Interviewer: The site on this Mov34/MPN/PAD-1 family protein from Pseudoalteromonas mixes greasy side chains with polar groups and exposed backbone. How does a small helical binder cover the former without stranding the latter?

Target: MMNNEEIVFRDKSGQLVVIEPIVVGKLLSYRQMNPLAAEAGGVLIGERRGGHIVICDISEPGPGDHQTRYCVNRKGPHHQQKVMTAFKSSNGHLQYIGEWHTHPEDIPSPSSIDVNSWRGSIHTPHSMVVMIIGRRNIWIGTIFRKVITVFKAIN

Starting binder: MTIDEIAAEVKDFTPKQLRAKIAERKEKLDAAVGAGDKEETEKADYKYRYAKALLKFKINVLGQ

Folding the sequences together gives this model.
């Protein structure tokens, strides 16, 4: 029996990002634990609760995506299907709220490629979560108007 | 329209088509609010929010 607990992150301003236990389990299953493991990635699905964010589900790699050790795109149709199904089943409370991918390192940090990609592609009127799964740690930030704010785990 | 029919109608719309649909649905939502029709307001609001959520995905994830 696997016990996953939520993980809570906080930024300097007190904004929280909460990862629900089932999502923690899914994300950890994608860790790049050997030299041949491909980079995995998808989108984050969740809801905003006041100024805080709860991550309730993810989309995952699948047909139509391109994956290498250092790259994943999210072009497969299953990503849109997962997001819009969550929207439907929640009467619109769950939405696309960010993205995740893995790094083949213990303690991840975004590369310049990651930062440039986020700044080039993420254009929303709200902060969006950007998440990197390393072998031992998870890195979380938000991006809004090209400004990245870093979060730290507090539990 | 059912929830499944709403999804199917716009599933493959381009961002341009979605922006037009969003504008149309905003007008219908405003009319329902103005008429005080609670049931139509809820239905129109869902349709409006669905199209907006889909547009956000197509622009930010798919790069369309």
């Amino acid at each position: 029996m696997m016990n996953n607990e939520e993980i809570v992150f906080r930024d300097k301003s007190g904004q929280l990002v909460v990862i629900e236990p089932i999502v923690v389990g899914k994300l950890l299953s994608y860790r790049q634990m050997n030299p041949l493991a491909a980079e995995a990635g998808g989108v984050l699905i969740g809801e905003r609760r006041g100024g805080h964010i709860v991550i309730c589900d993810i989309s995952e790699p699948g047909p139509g995506d391109h994956q290498t050790r250092y790259c994943v795109n999210r072009k497969g149709p299953h990503h849109q299907q997962k997001v819009m199904t969550a929207f439907k089943s929640s009467n619109g409370h769950l939405q696309y709220i960010g993205e995740w991918h893995t790094h083949p390192e213990d303690i991840p940090s975004p590369s310049s490629i990651d930062v440039n990609s986020w700044r080039g592609s993420i254009h929303t009127p709200h902060s969006m979560v950007v998440m990197i799964i390393g072998r031992r740690n998870i890195w979380i930030g938000t991006i809004f108007r090209k400004v990245i704010t870093v979060f730290k785990a507090i539990n | 329209m059912t929830i499944d029919e709403i999804a199917a109608e716009v599933k493959d719309f381009t961002p341009k088509q979605l922006r037009a649909k969003i504008a149309e649905r905003k007008e219908k939502l405003d009319a329902a609010v103005g008429a005080g029709d609670k049931e139509e307001t809820e239905k129109a609001d869902y349709k409006y929010r669905y199209a907006k959520a889909l547009l956000k995905f197509k622009i930010n994830v798919l790069g369309q």

Designer: Mainly with its third helix, which lies against the target's Met84, Phe87 and Tyr96, while binder Asp4 on the first helix forms a salt bridge with target Lys88. All structures and outcomes here are computed, not measured, with each effect coming from a comparison of predicted interfaces. Every mutant is judged against the parent sequence, meaning the best binder so far.

Interviewer: What happens with Lys56 to Ile, on the third helix?

Designer: It outperforms the start in silico and becomes the parent sequence. Lysine hydrogen-bonds to the target's Gln95 and rests against Tyr96 and Thr124; isoleucine keeps only Tyr96. A compact hydrophobic group may suit that ring better than a flexible, charged one.

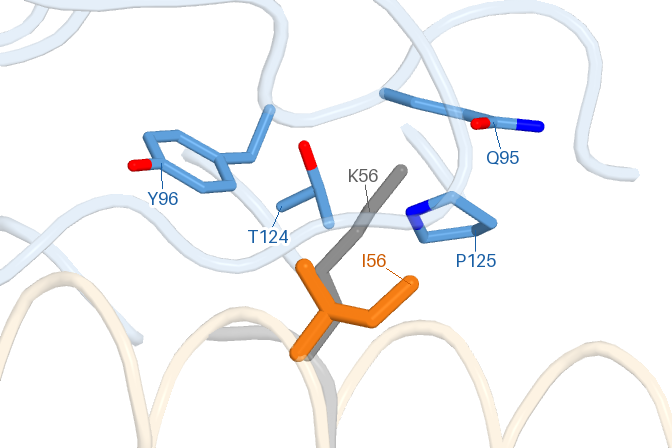
Lys56 to Ile, with the old side chain gray, the new one orange, and target Gln95, Tyr96, Thr124 and Pro125 blue. These views use one predicted model apiece and draw its polar contacts as dashes; the text goes by what most predictions agree on, which may be fewer bonds.

Interviewer: And Ala32 to Val with Tyr46 to Leu?

Designer: That mutant scores far below the parent sequence. Position 32, on the second helix, makes no lasting target contact. Tyr46, on the third, lies against the target's Phe87 and Asn91, which leucine only grazes. Lost coverage could matter, but the swaps come together.

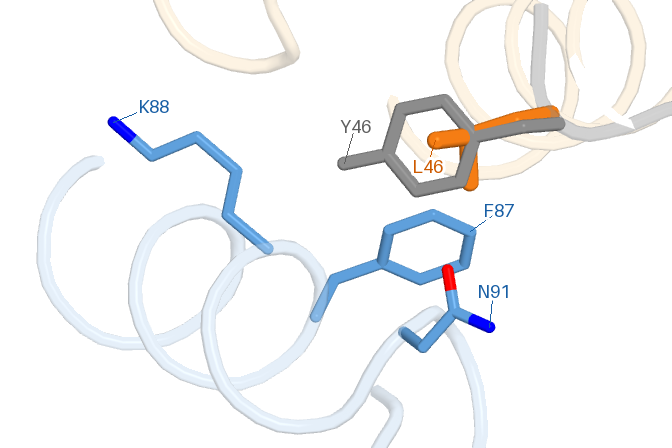
Tyr46 to Leu beside target Phe87, Lys88 and Asn91.

Interviewer: Suppose Tyr46 to Leu comes with Lys52 to Gln.

Designer: The pair is far inferior by the score. Leucine reaches target Phe87 but not Asn91, and position 52, also on the third helix, stays clear of the target. Binder Leu62 also loses its packing against target Lys75. Again, neither swap can be singled out.

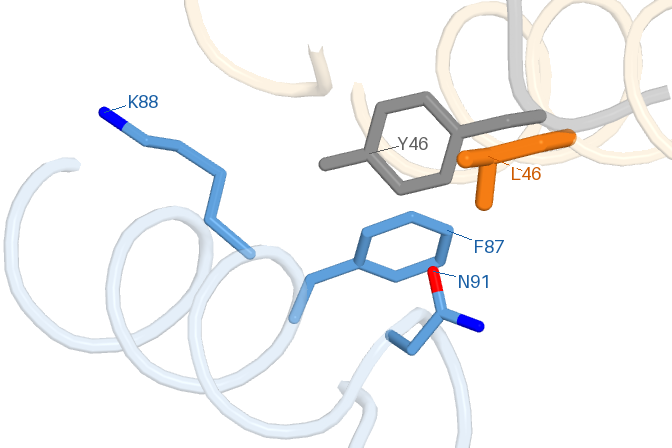
Tyr46 to Leu, with target Phe87, Lys88 and Asn91 nearby.

Interviewer: What about Leu54 to His and Ile56 to Tyr?

Designer: They underperform in silico. Leu54 covers the target's Gln80 and Met84, whereas histidine just hydrogen-bonds to Gln80. Tyr56 extends beyond target Tyr96 to Thr124, Pro125 and His126. Its wider reach may not repay the loss of hydrophobic cover on Met84.

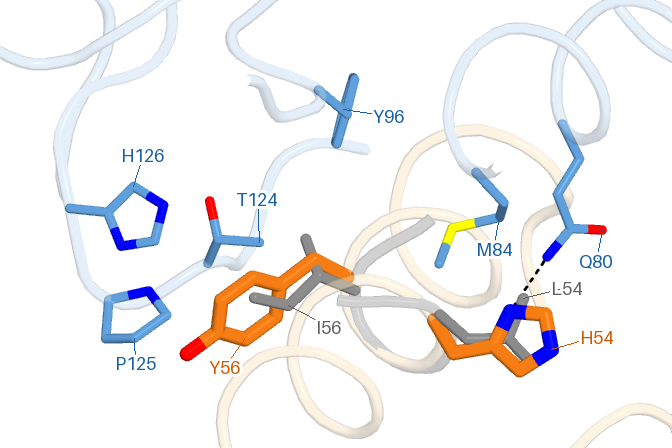
Leu54 to His and Ile56 to Tyr among target Gln80, Met84, Tyr96 and Pro125.

Interviewer: How do Tyr46 to Thr and Asn60 to Trp fare?

Designer: Far below the parent sequence by the score, and the binder cannot be placed reliably. In the parent sequence, Asn60 sits against the target's Tyr96 and Ile122 and hydrogen-bonds to the His123 backbone. Tryptophan may be too bulky there, and threonine too short for target Phe87, but both ideas are conjecture.

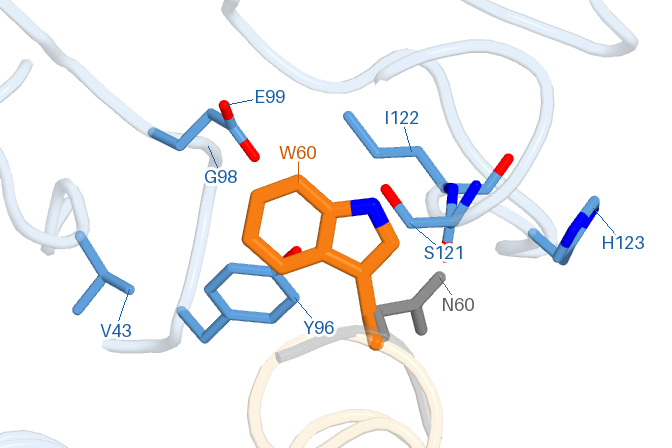
Asn60 to Trp, laid onto the earlier pose, near target Tyr96, Ile122 and His123.

Interviewer: Take Tyr46 to Phe with Ala53 to Leu.

Designer: This mutant is inferior by the score. Phenylalanine preserves the contacts with target Phe87 and Asn91. Leu53 spreads from Phe87 onto the target's Met84 and Gln95, but binder Arg49 loses its bond to the Asn91 backbone and binder Phe57 leaves target Tyr96. Extra bulk may be nudging the helix away.

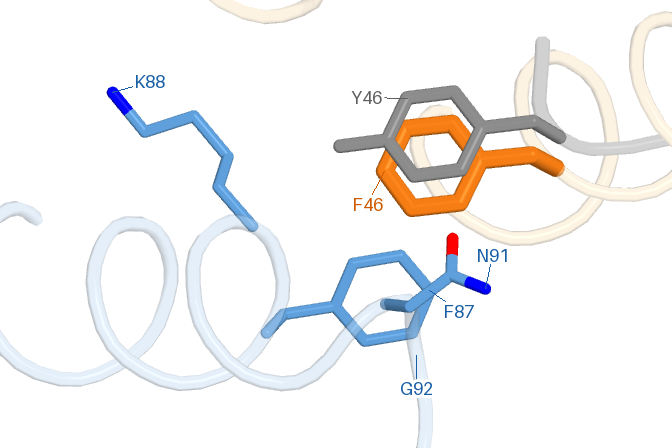
Tyr46 to Phe next to target Phe87, Lys88, Asn91 and Gly92.

Interviewer: And Ala53 to Glu with Val61 to Ser?

Designer: They underperform heavily in silico. Glutamate adds contacts with the target's Met84 and Gln95 and a hydrogen bond to the Tyr96 backbone, but puts a charge beside greasy residues. Serine gives up valine's hold on target Val43 and Tyr96, and binder Leu62 lets go of target Lys75. Either swap could be costly.

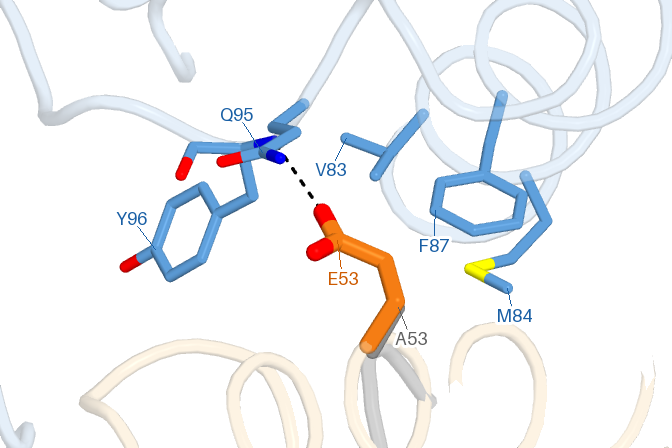
Ala53 to Glu amid target Val83, Met84, Phe87, Gln95 and Tyr96.

Interviewer: What does Tyr46 to Leu do alongside Lys47 to Met?

Designer: This mutant scores far above the parent sequence and replaces it, so both swaps carry forward. Leucine keeps target Asn91 but not Phe87, and neither lysine nor methionine at 47 holds a target contact. Farther along, binder Lys58 gains a hydrogen bond to target Gln80. The contacts hardly explain so large a gain. Since Leu46 fares badly with other partners, Met47 may help indirectly, perhaps through the binder's own packing.

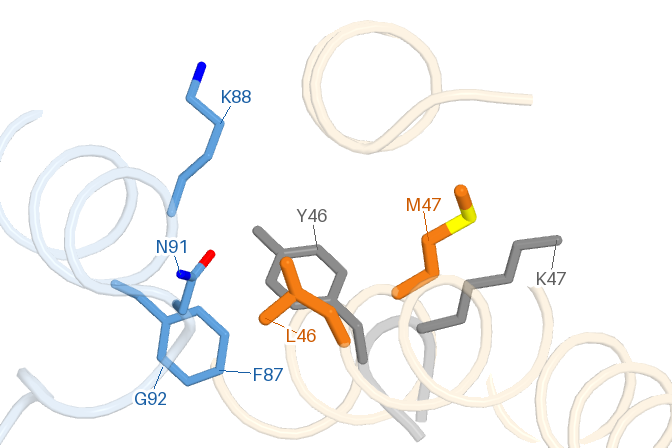
Tyr46 to Leu and Lys47 to Met near target Phe87, Lys88, Asn91 and Gly92.

Interviewer: What about Asp12 to Asn, in a binder loop?

Designer: It scores about level, and the parent sequence stays. Neither residue engages the target, so the charge here seems unimportant. Binder Arg49 picks up a bond to the target's Gly92 backbone, without evident benefit.

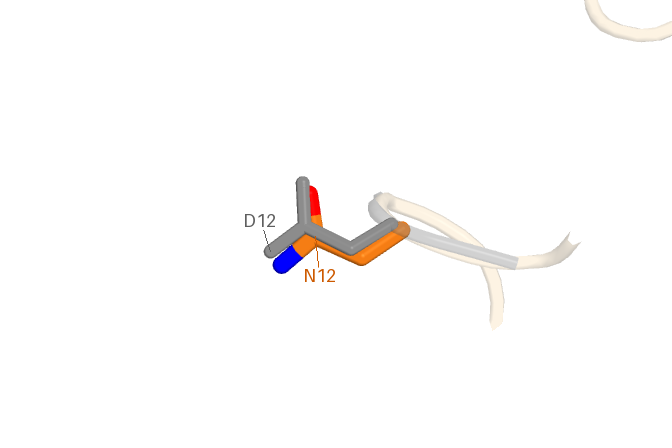
Asp12 to Asn, with no target residue close enough to draw.

Interviewer: And Leu46 to His?

Designer: Histidine is far inferior by the score. It keeps target Asn91, hydrogen-bonds to it, and adds Phe87, so the contacts don't account for the drop. Perhaps partly burying a polar ring costs more than the bond returns.

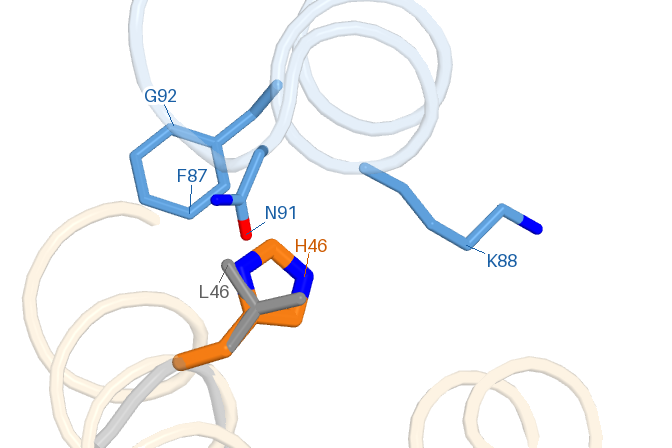
Leu46 to His facing target Phe87, Lys88, Asn91 and Gly92.

Interviewer: How about Ile3 to Glu with Arg49 to Tyr?

Designer: The mutant underperforms severely in silico, with no trustworthy arrangement of the complex. Ile3 normally leans on the target's Lys88, and Arg49 donates a hydrogen bond to the Asn91 backbone. Glutamate offers less hydrophobic surface and tyrosine lacks arginine's flexible reach, but which matters is unresolved.

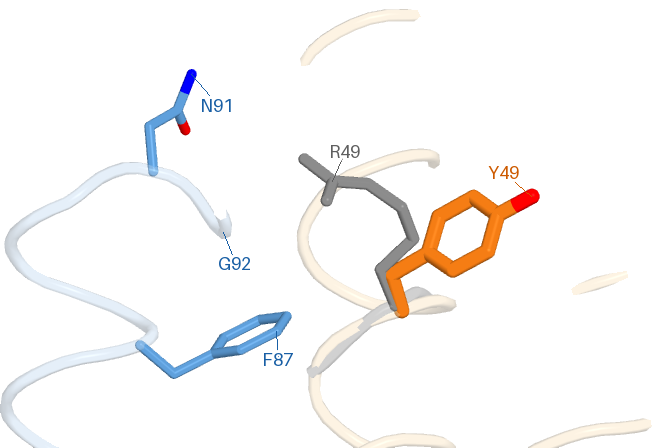
Arg49 to Tyr by target Phe87, Asn91 and Gly92.

Interviewer: Consider Arg49 to Gln with Tyr50 to His.

Designer: That scores far below the parent sequence. The binder shifts, with Gln49 bonding to target His126 instead of the Asn91 backbone. His50 retains target Phe87 but loses Met84, and the salt bridge from binder Asp4 to target Lys88 breaks. Together, the original residues probably help keep the helix in register.

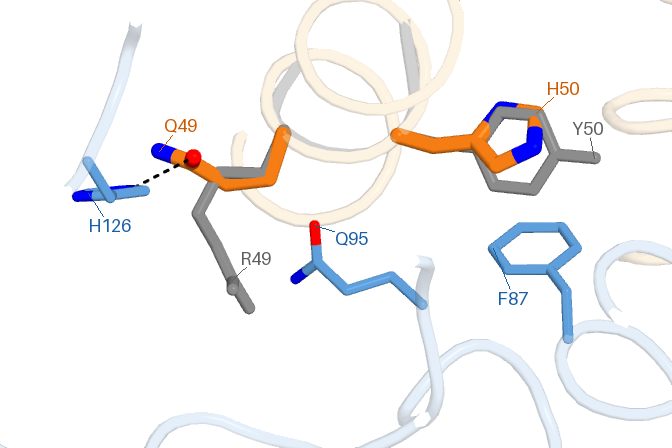
Arg49 to Gln and Tyr50 to His, with the old binder laid onto the new pose, near target Phe87, Gln95 and His126.

Interviewer: What does Tyr50 to Leu do alone?

Designer: It is inferior by the score. Tyrosine spans the target's Met84 and Phe87, while leucine reaches only Phe87. Both leucine and histidine lose Met84, which suggests that this spot needs a large ring to bridge the two.

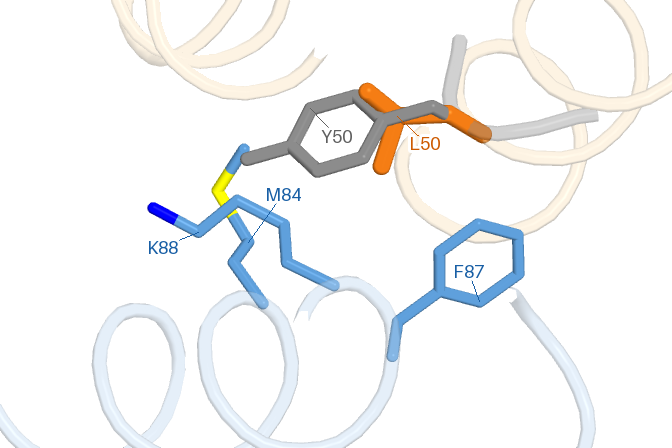
Tyr50 to Leu against target Met84, Phe87 and Lys88.

Interviewer: And Pro15 to Gly with Ala53 to Gln?

Designer: In silico, they underperform by a wide margin. Gln53 adds the target's Met84 and Gln95 to alanine's Phe87 contact, and hydrogen-bonds to Gln95 and the Tyr96 backbone. However, binder Lys11 loses its backbone bond to target Gln80. Position 15 is away from the interface, though glycine could loosen the second helix. Every enlargement of Ala53 accompanies a decline, but always with another swap present.

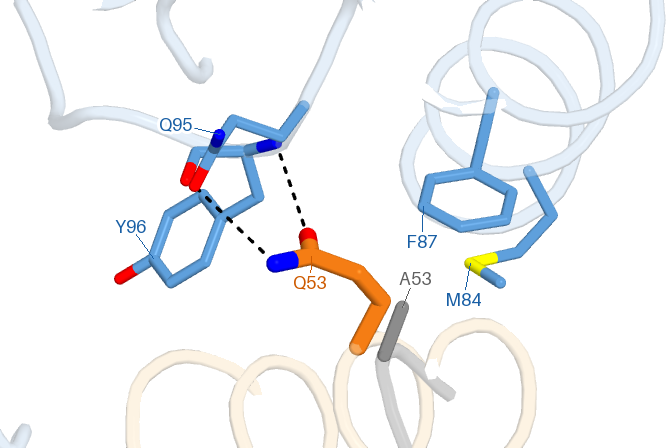
Ala53 to Gln among target Met84, Phe87, Gln95 and Tyr96.

Interviewer: What comes of Ile6 to Phe with Ala31 to Glu?

Designer: The mutant is superior by the score, and both swaps enter the parent sequence. These positions, on the first and second helices, have no persistent target contact before or after. Yet binder Arg49 now meets target Phe87, Tyr50 meets target Lys88, and Ile56 meets target Pro125. I infer a subtle reseating of the binder, attributable to neither swap alone.

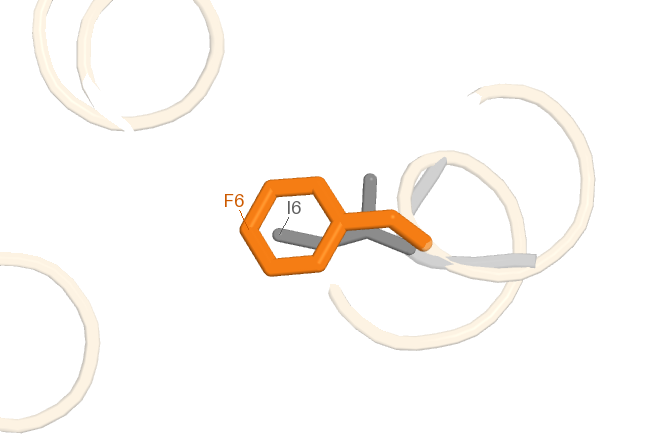
Ile6 to Phe, with no target residue near enough to show.

Interviewer: What if Leu46 goes back to Tyr?

Designer: It scores below the parent sequence. Tyrosine touches target Phe87 as well as Asn91, but the contacts just gained by binder Arg49, Tyr50 and Ile56 all vanish. In this background, leucine seems to let the rest of the helix settle better.

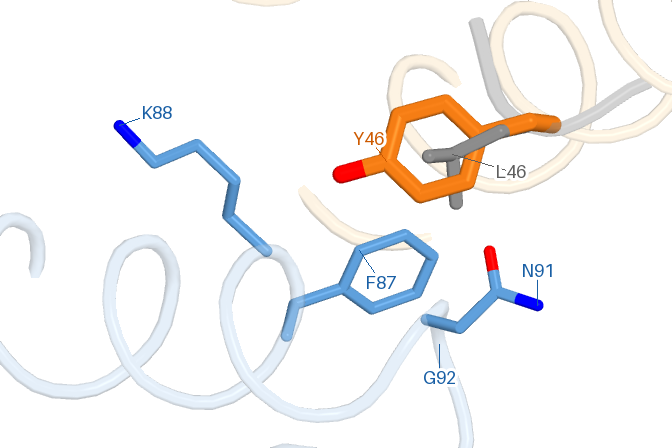
Leu46 to Tyr alongside target Phe87, Lys88, Asn91 and Gly92.

Interviewer: And Leu54 to Glu with Lys58 to Met?

Designer: The pair underperforms in silico. Glutamate hydrogen-bonds to the target's Gln80 and still touches Met84, while methionine forfeits lysine's bond and only brushes Gln80. Binder Lys11 loses its bond to Gln80 too. A charge beside Met84 may be unwelcome, though the lost bonds could equally explain it.

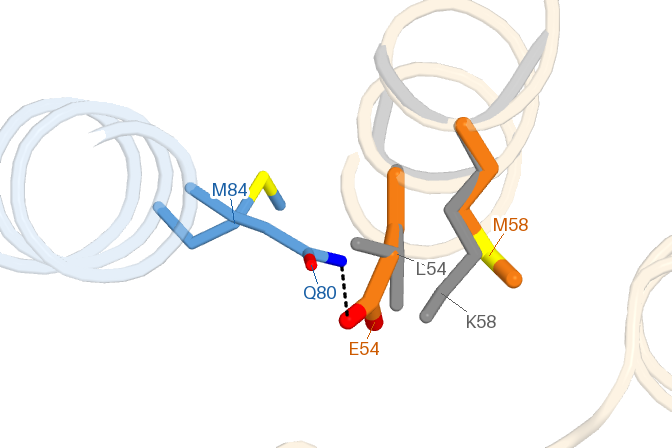
Leu54 to Glu and Lys58 to Met at target Gln80 and Met84.

Interviewer: What happens with Phe57 to His?

Designer: It scores far below the parent sequence. Phenylalanine nestles among the target's Val43, His79, Gln80, Val83 and Tyr96. Histidine keeps His79 and Gln80 and bonds to the Gln80 backbone, but loses both valines and the tyrosine. A smaller, polar ring apparently cannot fill this hydrophobic pocket.

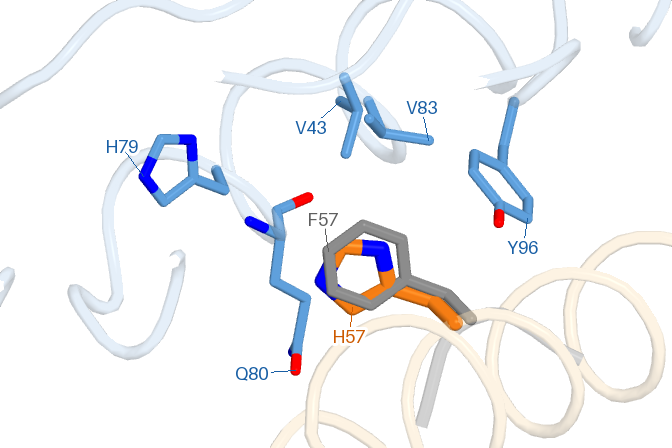
Phe57 to His within target Val43, His79, Gln80, Val83 and Tyr96.

Interviewer: Which design comes out on top?

Designer: The one carrying Ile6 to Phe, Ala31 to Glu, Tyr46 to Leu, Lys47 to Met and Lys56 to Ile. It scores far above the start and its predicted interface is confident, although real binding is unknown.

Final binder: MTIDEFAAEVKDFTPKQLRAKIAERKEKLDEAVGAGDKEETEKADLMYRYAKALLIFKINVLGQ

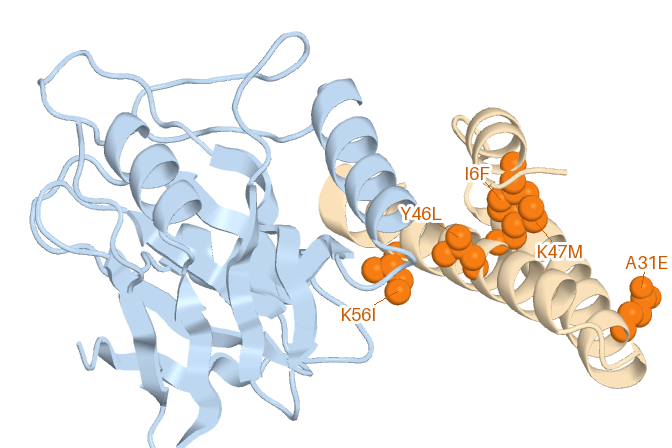
The final complex, with the target pale blue, the binder pale orange, and side chains that differ from the start as orange spheres.

Interviewer: So what does this target want from a binder?

Designer: The predictions favor a largely hydrophobic third helix. Single swaps support Phe57 in the pocket by target Val43, Val83 and Tyr96, Tyr50 across target Met84 and Phe87, and Ile56 against target Tyr96. They also support Leu46 by target Asn91, at least with binder Met47 present. Paired swaps suggest, less firmly, keeping position 53 small and positions 54 and 61 aliphatic.

Around that core, the favored design has binder Arg49, Asn60 and Lys58 hydrogen-bonding to the target's Asn91 backbone, His123 backbone and Gln80, respectively, while binder Ile3 and Asp4 hold target Lys88. Positions away from the interface appear to matter too. What the predictions disfavor is crowding the helix face or trading hydrophobic cover for polar side chains, even when the trade adds a hydrogen bond.